The starting design is a 78-residue minibinder against CheW, a chemotaxis protein of Escherichia coli.

Target sequence: MTGMTNVTKLASEPSGQEFLVFTLGDEEYGIDILKVQEIRGYDQVTRIANTPAFIKGVTNLRGVIVPIVDLRIKFSQVDVDYNDNTVVIVLNLGQRVVGIVVDGVSDVLSLTAEQIRPAPEFAVTLSTEYLTGLGALGDRMLILVNIEKLLNSEEMALLDSAASEVA

Starting binder: GRPPFIRIFIMKKKAIKVPEIEDLSELKKYVKNFEKIVFIFEDENGKPGRLRLENEKNYSEKEVIEIVEKAFKKFLKQ

Predicted complex (target, then binder):
Amino acid sequence: MTGMTNVTKLASEPSGQEFLVFTLGDEEYGIDILKVQEIRGYDQVTRIANTPAFIKGVTNLRGVIVPIVDLRIKFSQVDVDYNDNTVVIVLNLGQRVVGIVVDGVSDVLSLTAEQIRPAPEFAVTLSTEYLTGLGALGDRMLILVNIEKLLNSEEMALLDSAASEVA
Amino acid sequence: GRPPFIRIFIMKKKAIKVPEIEDLSELKKYVKNFEKIVFIFEDENGKPGRLRLENEKNYSEKEVIEIVEKAFKKFLKQ
């Protein structure tokens, strides 16, 4: 098929909800792209004593102290590699900026409401209270996460303390 | 209270880049041979907007800049 230019596809109008797709192990996860501030490679962080292992520490991002959470550890993955593919997704959650460490980013997708289904509780490792649902697009299944709710949970309250201790 | 801005997600060769640019003319460095670009607009009140380009049309660098400038100006006047 010649690469026929699709001039009829004007992307100036919303067609659904946009997601940034990232990977943890063999699974694809989607988060609301409106929360994403930037994507960068993993770099060293300043560790904070007496925090759970999934709180890696903080980094200074252009004068702002940003806590760094490793979602691979949070989701109970056993072997966590930090390599050239490891990515930090920097999220702006209004009053907070938080970085999350993931295995990589793979796509930017638009999903309609019909492509989002409720998740059965046993189908994912993450508690369903933090899920928006499962996104189905062709053969792909995405675990859609309400990242703001996840990062504002009781377990994550230490993020604010970690950021203030370094400031 | 903060200035309006555009955040840019460029998919190219299965990598996603989020360039930090201050001027749309800098886009020409990033838009060569893109597969997909999503522009996230935000006005001074934090209201979002978006523009998606999929490169089935094989846009030139000038066309991308013109499209996003027009879209962003329209977004800010709504």

The binder lays its strands against CheW. Its Phe9, Ile40 and Pro48 cover a hydrophobic patch formed by CheW Ile33, Leu34 and Val36, while its Ile16 and Val18 sit around CheW Ile39. Binder Lys36, Arg52 and Glu20 form salt bridges with CheW Asp107, Glu18 and Arg62, respectively.

All structures and binding effects here are computed, and none has been tested experimentally. Residues belong to the binder unless assigned to CheW.

## Round 1

Phenylalanine 5 to tyrosine, valine 31 to leucine and lysine 57 to glutamate alter peripheral positions; only Lys57 grazes CheW, at Asn6. Carrying these substitutions, the binder is predicted to bind worse than the starting baseline. Glu57 brushes CheW Met1 and Asn6 and the binder shifts, with no single cause evident.

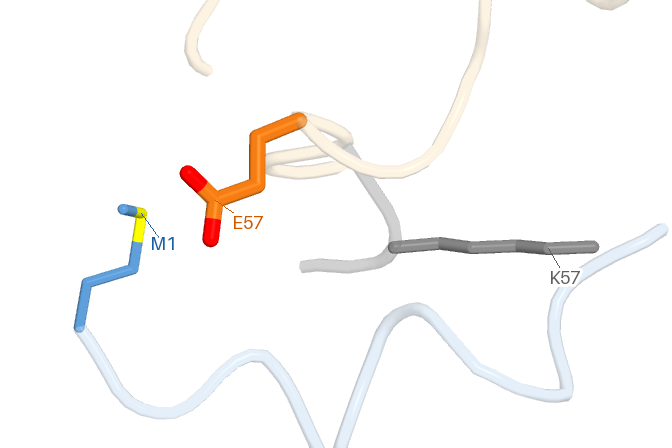
Lysine 57 to glutamate near CheW Met1, with the old side chain gray, the new orange and the target blue. These views use one predicted model apiece and draw its polar contacts as dashes; the text goes by what most predictions agree on, which may be fewer bonds.

## Round 2

Proline 48 to histidine changes a strand residue resting on CheW Leu34. In short, the prediction is better binding, and this becomes the baseline. His48 keeps that contact, while the binder shifts and loses the Glu20 salt bridge. Histidine may suit the strand better than conformationally restricted proline.

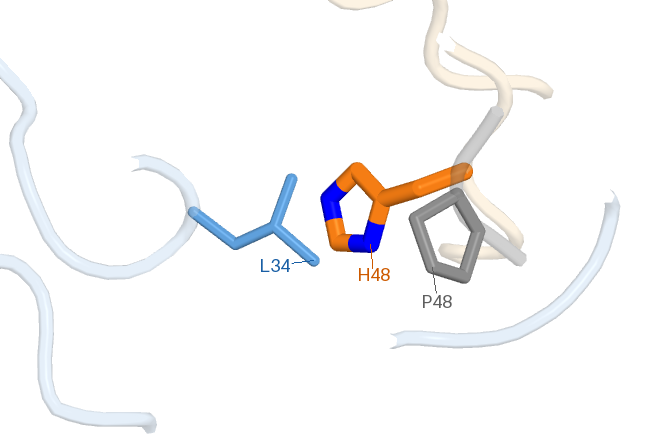
Proline 48 to histidine beside CheW Leu34.

## Round 3

Valine 38 to asparagine accompanies glutamate 63 to valine. Val38 grazes CheW Glu18 and Val108, and Glu63 grazes CheW Met4. The variant is expected to perform far worse than the baseline. Asn38 makes only glancing contacts, Val63 has no steady partner, and Arg52 loses its salt bridge. An amide may fit poorly beside hydrophobic CheW Ile33 and Val108.

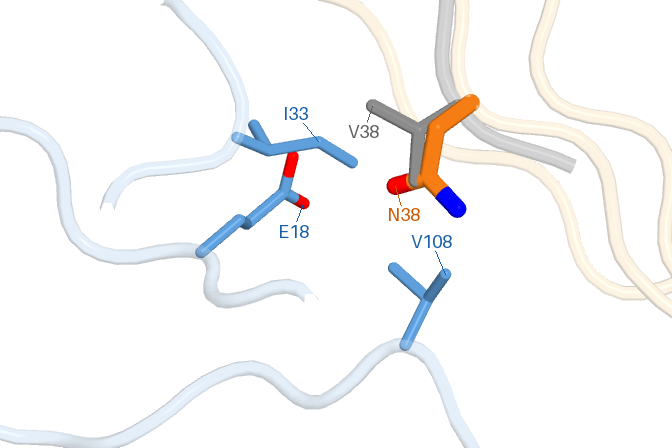
Valine 38 to asparagine near CheW Glu18, Ile33 and Val108.

## Round 4

Arginine 50 to lysine is paired with isoleucine 65 to leucine, off the interface. Arg50 lies against CheW Glu18 and hydrogen-bonds to the CheW Glu13 backbone. Per the model, binding moves downward. Lys50 gains a salt bridge to CheW Glu18, but Met11, Ile16 and Lys36 lose contacts at CheW Asp107 and Val108, which may outweigh it.

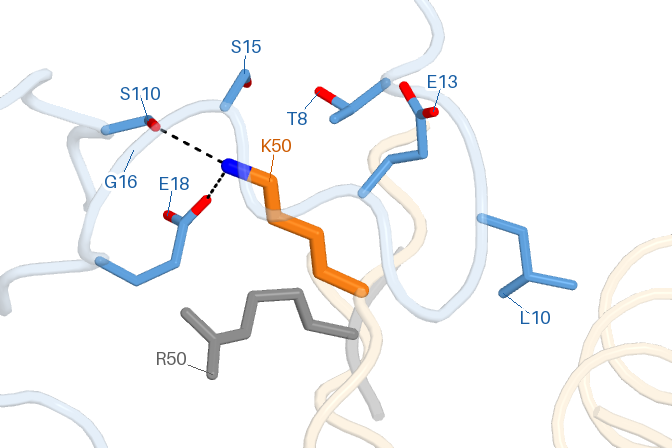
Arginine 50 to lysine near CheW Glu13, Glu18 and Ser110.

## Round 5

Phenylalanine 41 to serine replaces a residue without lasting CheW contact. Predicted binding worsens. Serine has no such contact either, yet the binder moves and Ile16 leaves CheW Val108. The ring may support the binder's own fold.

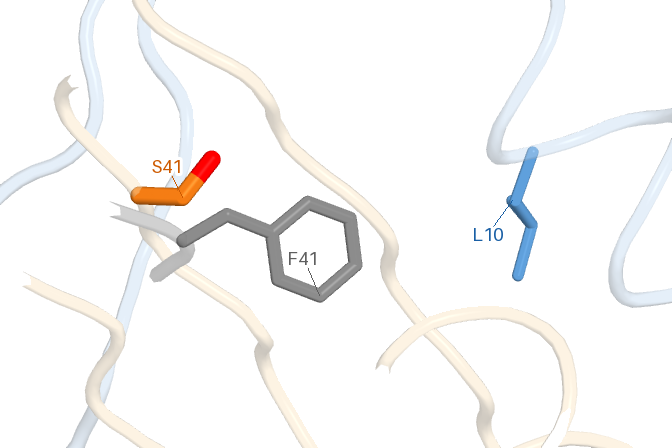
Phenylalanine 41 to serine near CheW Leu10.

## Round 6

Lysine 36 to tyrosine replaces a residue that pairs with CheW Asp107 and hydrogen-bonds to the CheW Val108 backbone. With this substitution, computed binding goes down. Tyr36 hydrogen-bonds to both but is uncharged, and Arg52 also loses its salt bridge. Weaker charge pairing is a plausible cause.

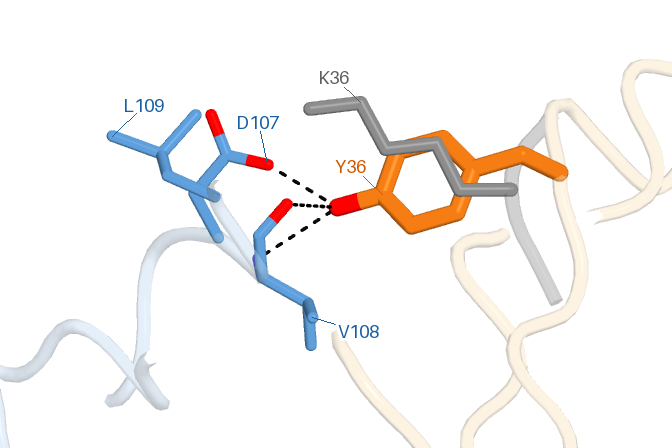
Lysine 36 to tyrosine beside CheW Asp107 and Val108.

## Round 7

This round combines arginine 7 to methionine, valine 38 to tyrosine and tyrosine 59 to leucine. Arg7 rests on CheW Gln37 and Tyr59 on CheW Met4, while Val38 skims CheW Glu18 and Val108. Carrying all three, the binder is predicted to bind far worse than the baseline. It cannot be placed reliably, so contacts offer no explanation.

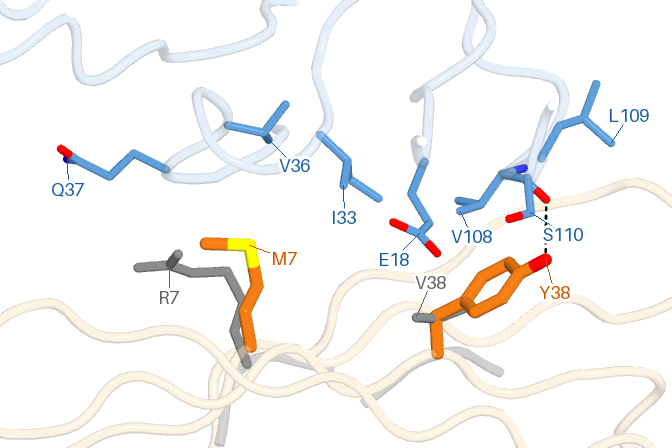
Arginine 7 to methionine and valine 38 to tyrosine, with CheW Glu18, Gln37 and Val108.

## Round 8

Methionine 11 to asparagine shortens a side chain lying against CheW Asp107. The forecast, in brief, is worse binding. Asn11 hydrogen-bonds to that aspartate, but the binder shifts and the Arg52 salt bridge breaks. The new bond apparently does not repay these losses.

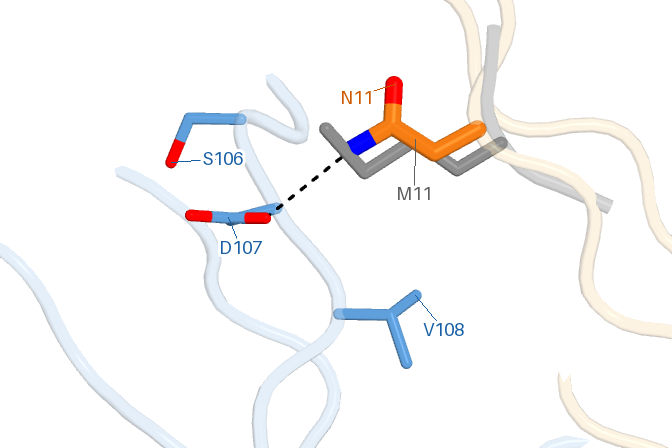
Methionine 11 to asparagine beside CheW Asp107.

## Round 9

The substitutions are phenylalanine 9 to tyrosine, tyrosine 59 to serine and glutamate 63 to asparagine. Phe9 covers CheW Ile33 and Val36; Tyr59 and, faintly, Glu63 touch CheW Met4. The variant is expected to perform far worse than the baseline. Tyr9 adds a hydrogen bond to the CheW Val36 backbone, and Ser59 one to CheW Thr5. Losing the Arg52 salt bridge may matter more.

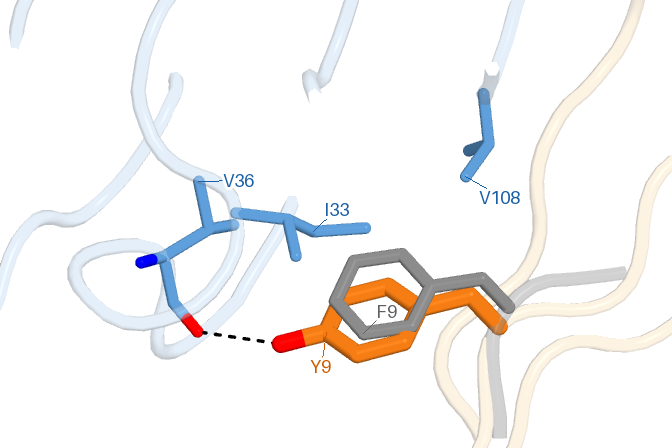
Phenylalanine 9 to tyrosine near CheW Ile33 and Val36.

## Round 10

Phenylalanine 9 to tyrosine now joins arginine 50 to lysine and arginine 52 to glutamine. Phe9 sits on the hydrophobic patch, and both arginines contact CheW Glu18. Modeled binding moves sharply downward. No dependable placement emerges, although glutamine's inability to form a salt bridge could contribute.

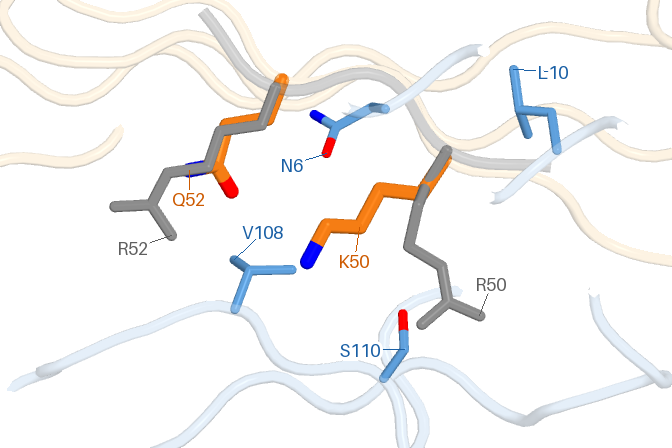
Arginine 50 to lysine and arginine 52 to glutamine, with CheW Leu10, Val108 and Ser110.

## Round 11

Lysine 36 to arginine comes with leucine 51 to asparagine and glutamate 63 to asparagine. Lys36 engages CheW Asp107 and Val108; the others brush CheW's N-terminal segment. Predicted binding worsens greatly. Arg36 keeps the salt bridge without the backbone hydrogen bond, and Met11 and Ile16 lose packing, possibly the greater cost.

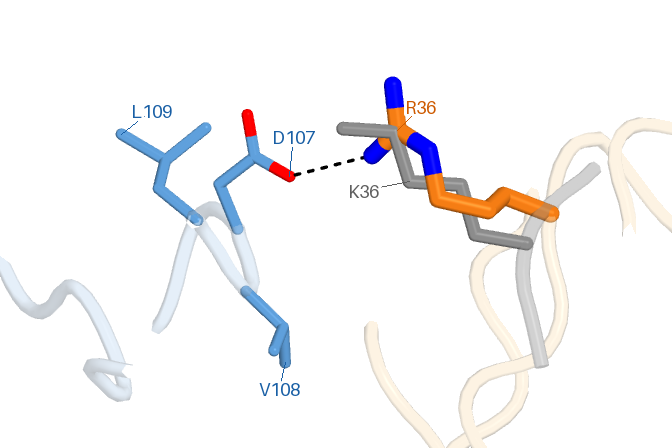
Lysine 36 to arginine beside CheW Asp107 and Val108.

## Round 12

Arginine 2 to lysine, off the interface, accompanies arginine 50 to lysine, where the arginine touches CheW Glu13 and Glu18. With both made, computed binding goes up, giving a new baseline. Lys50 makes only light contacts, while Val38 settles on CheW Glu18 and Ile40 on CheW Ile33. That packing may explain the gain, but given round 4, Lys50 alone cannot be credited.

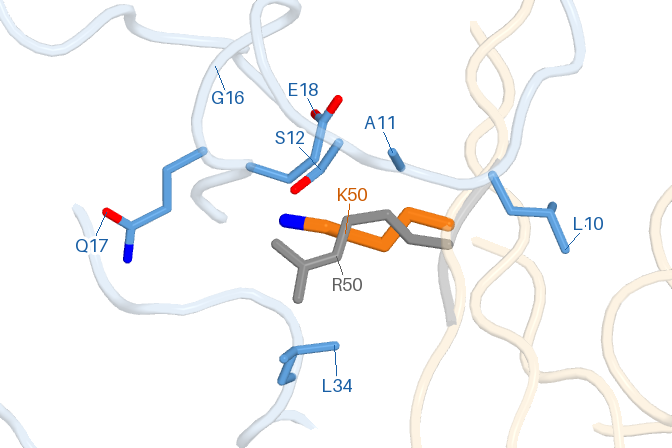
Arginine 50 to lysine near CheW Gly16, Glu18 and Leu34.

## Round 13

This round makes isoleucine 16 to tyrosine, glutamate 66 to asparagine and isoleucine 67 to tyrosine. Ile16 nestles among CheW Leu20, Val105, Asp107 and Val108, Ile67 meets CheW Met4, and Glu66 has no steady partner. Carrying these, the binder is predicted to bind worse than the baseline. Tyr16 retains only CheW Val105, adding a hydrogen bond to its backbone, and Tyr67 meets CheW Lys9. Position 16 may accommodate a ring poorly.

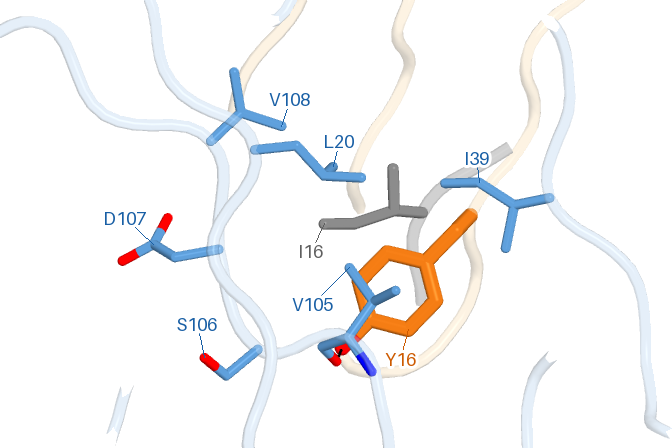
Isoleucine 16 to tyrosine near CheW Leu20, Ile39 and Val105.

## Round 14

Isoleucine 16 to tyrosine and isoleucine 67 to tyrosine recur, from the same contacts, with lysine 50 to phenylalanine. Lys50 lightly touches CheW around Glu18 and Leu34. In short, far worse binding is predicted. Phe50 lies against both, while Arg7, Phe9 and Val18 lose contacts along CheW Val36 to Glu38. Removing a positive charge near CheW Glu18 may add to the penalty.

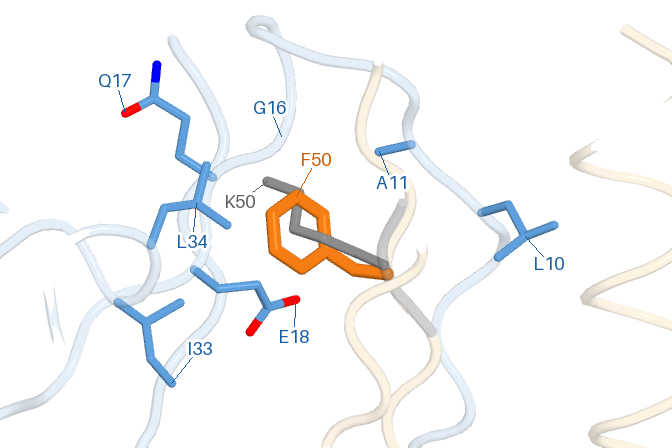
Lysine 50 to phenylalanine near CheW Glu18 and Leu34.

## Round 15

Lysine 13 to glycine, glutamate 35 to aspartate and phenylalanine 72 to tryptophan all affect residues without stable CheW contacts. The variant is expected to outperform the baseline, and replaces it. The new residues also stay off the interface. Met11 gains CheW Val108 and Leu51 gains CheW Ser12, while Ile16 loses some packing. The contacts do not clearly explain the gain, which may arise within the fold.

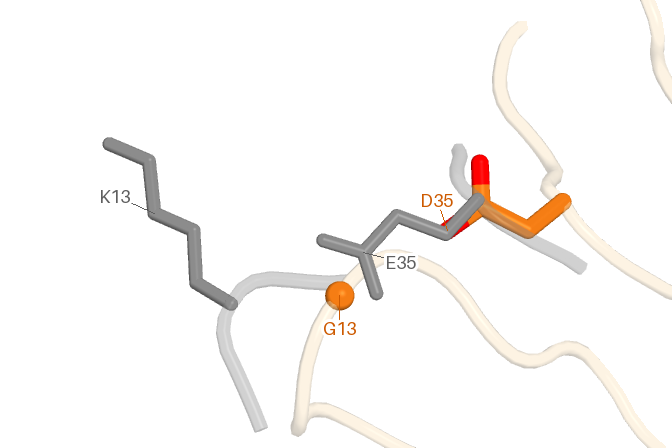
Lysine 13 to glycine and glutamate 35 to aspartate, with no CheW residue close enough to draw.

## Round 16

Tyrosine 59 to phenylalanine removes a hydroxyl from a loop residue that now lacks a steady CheW partner. Per the model, binding moves downward. Phe59 reaches CheW Thr5, but Met11 and Ile16 lose hydrophobic contacts and Lys50 loses its hydrogen bond to the CheW Gly16 backbone. The accompanying shift may cost more than the new contact provides.

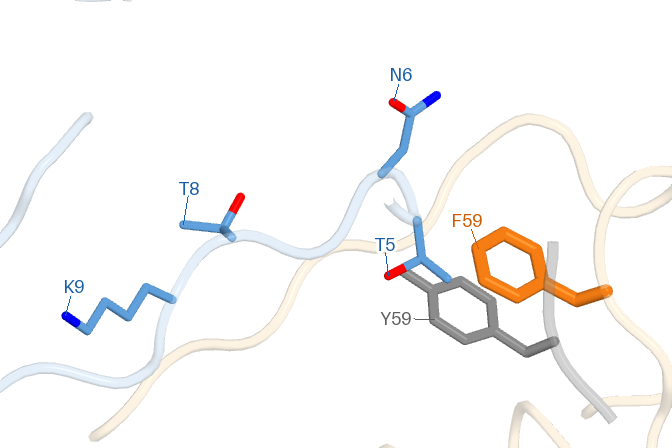
Tyrosine 59 to phenylalanine near CheW Thr5.

## Round 17

Arginine 52 to asparagine is paired with asparagine 58 to glutamate, off the interface. Arg52 forms a salt bridge with CheW Glu18 and contacts CheW Val108 through Ser110. Predicted binding worsens greatly. The complex is too uncertain to interpret, but short, neutral asparagine probably cannot replace those interactions.

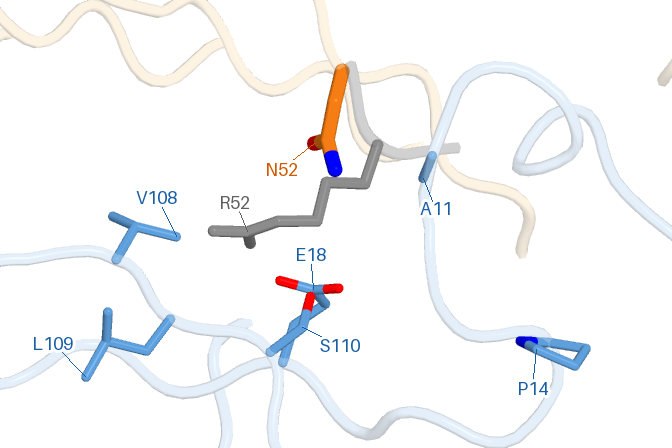
Arginine 52 to asparagine, with CheW Glu18, Val108 and Ser110.

## Round 18

Methionine 11 to isoleucine accompanies lysine 50 to alanine. Met11 rests on CheW Asp107 and Val108, and Lys50 engages CheW Gly16 and Glu18. With both made, computed binding goes down steeply. Ile11 keeps only CheW Val108 and Ala50 only CheW Glu18, suggesting that reach matters at one or both positions.

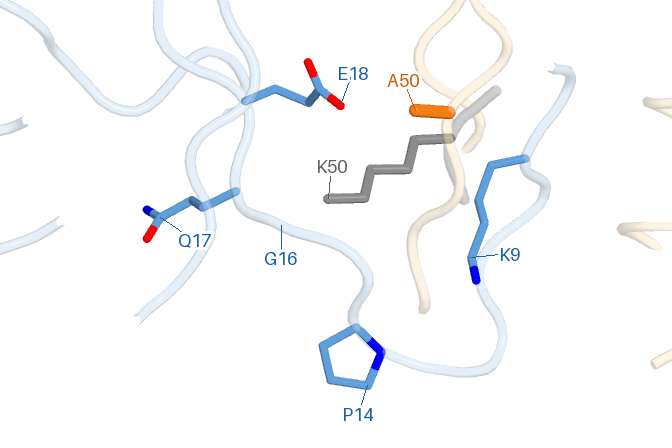
Lysine 50 to alanine near CheW Gly16 and Glu18.

## The final design and what CheW favors

The best design comes from round 15 and is predicted to bind far better than the start, with a confidently modeled interface. It carries Lys2, Gly13, Asp35, His48, Lys50 and Trp72.

Final binder: GKPPFIRIFIMKGKAIKVPEIEDLSELKKYVKNFDKIVFIFEDENGKHGKLRLENEKNYSEKEVIEIVEKAWKKFLKQ

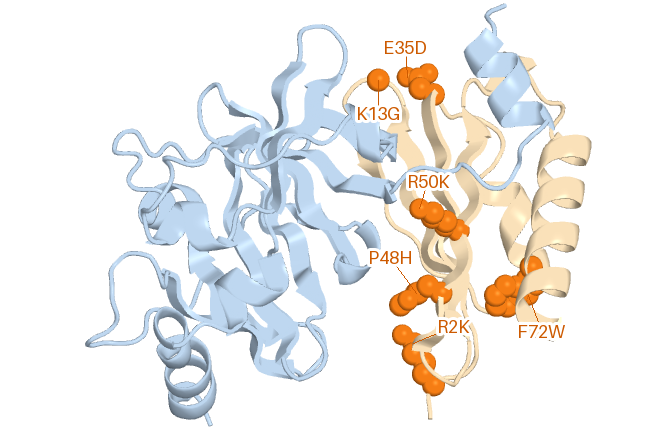
The final complex, with CheW pale blue, the binder pale orange and side chains that differ from the start as orange spheres.

The predictions favor a hydrophobic strand face: Phe9 and Ile40 over CheW Ile33, Leu34 and Val36, aliphatic Ile16 and Val18 around CheW Ile39, and flexible Met11 along CheW Asp107 and Val108. Histidine is preferred to proline at position 48, and a small nonpolar residue appears to suit position 38. Around this face, they favor long, positive side chains, with Lys36 at CheW Asp107, Lys50 and especially Arg52 at CheW Glu18, and Arg7 at the backbone of CheW Val36 and Gln37.

They disfavor removing those charges or placing polar or bulky residues at positions 16 and 38, although much of that evidence comes from combined substitutions. Single substitutions argue for keeping Met11 and Lys36, as well as Phe41 and Tyr59 outside the final interface. A new hydrogen bond is generally a poor trade in these models when it displaces existing packing or the Arg52 salt bridge.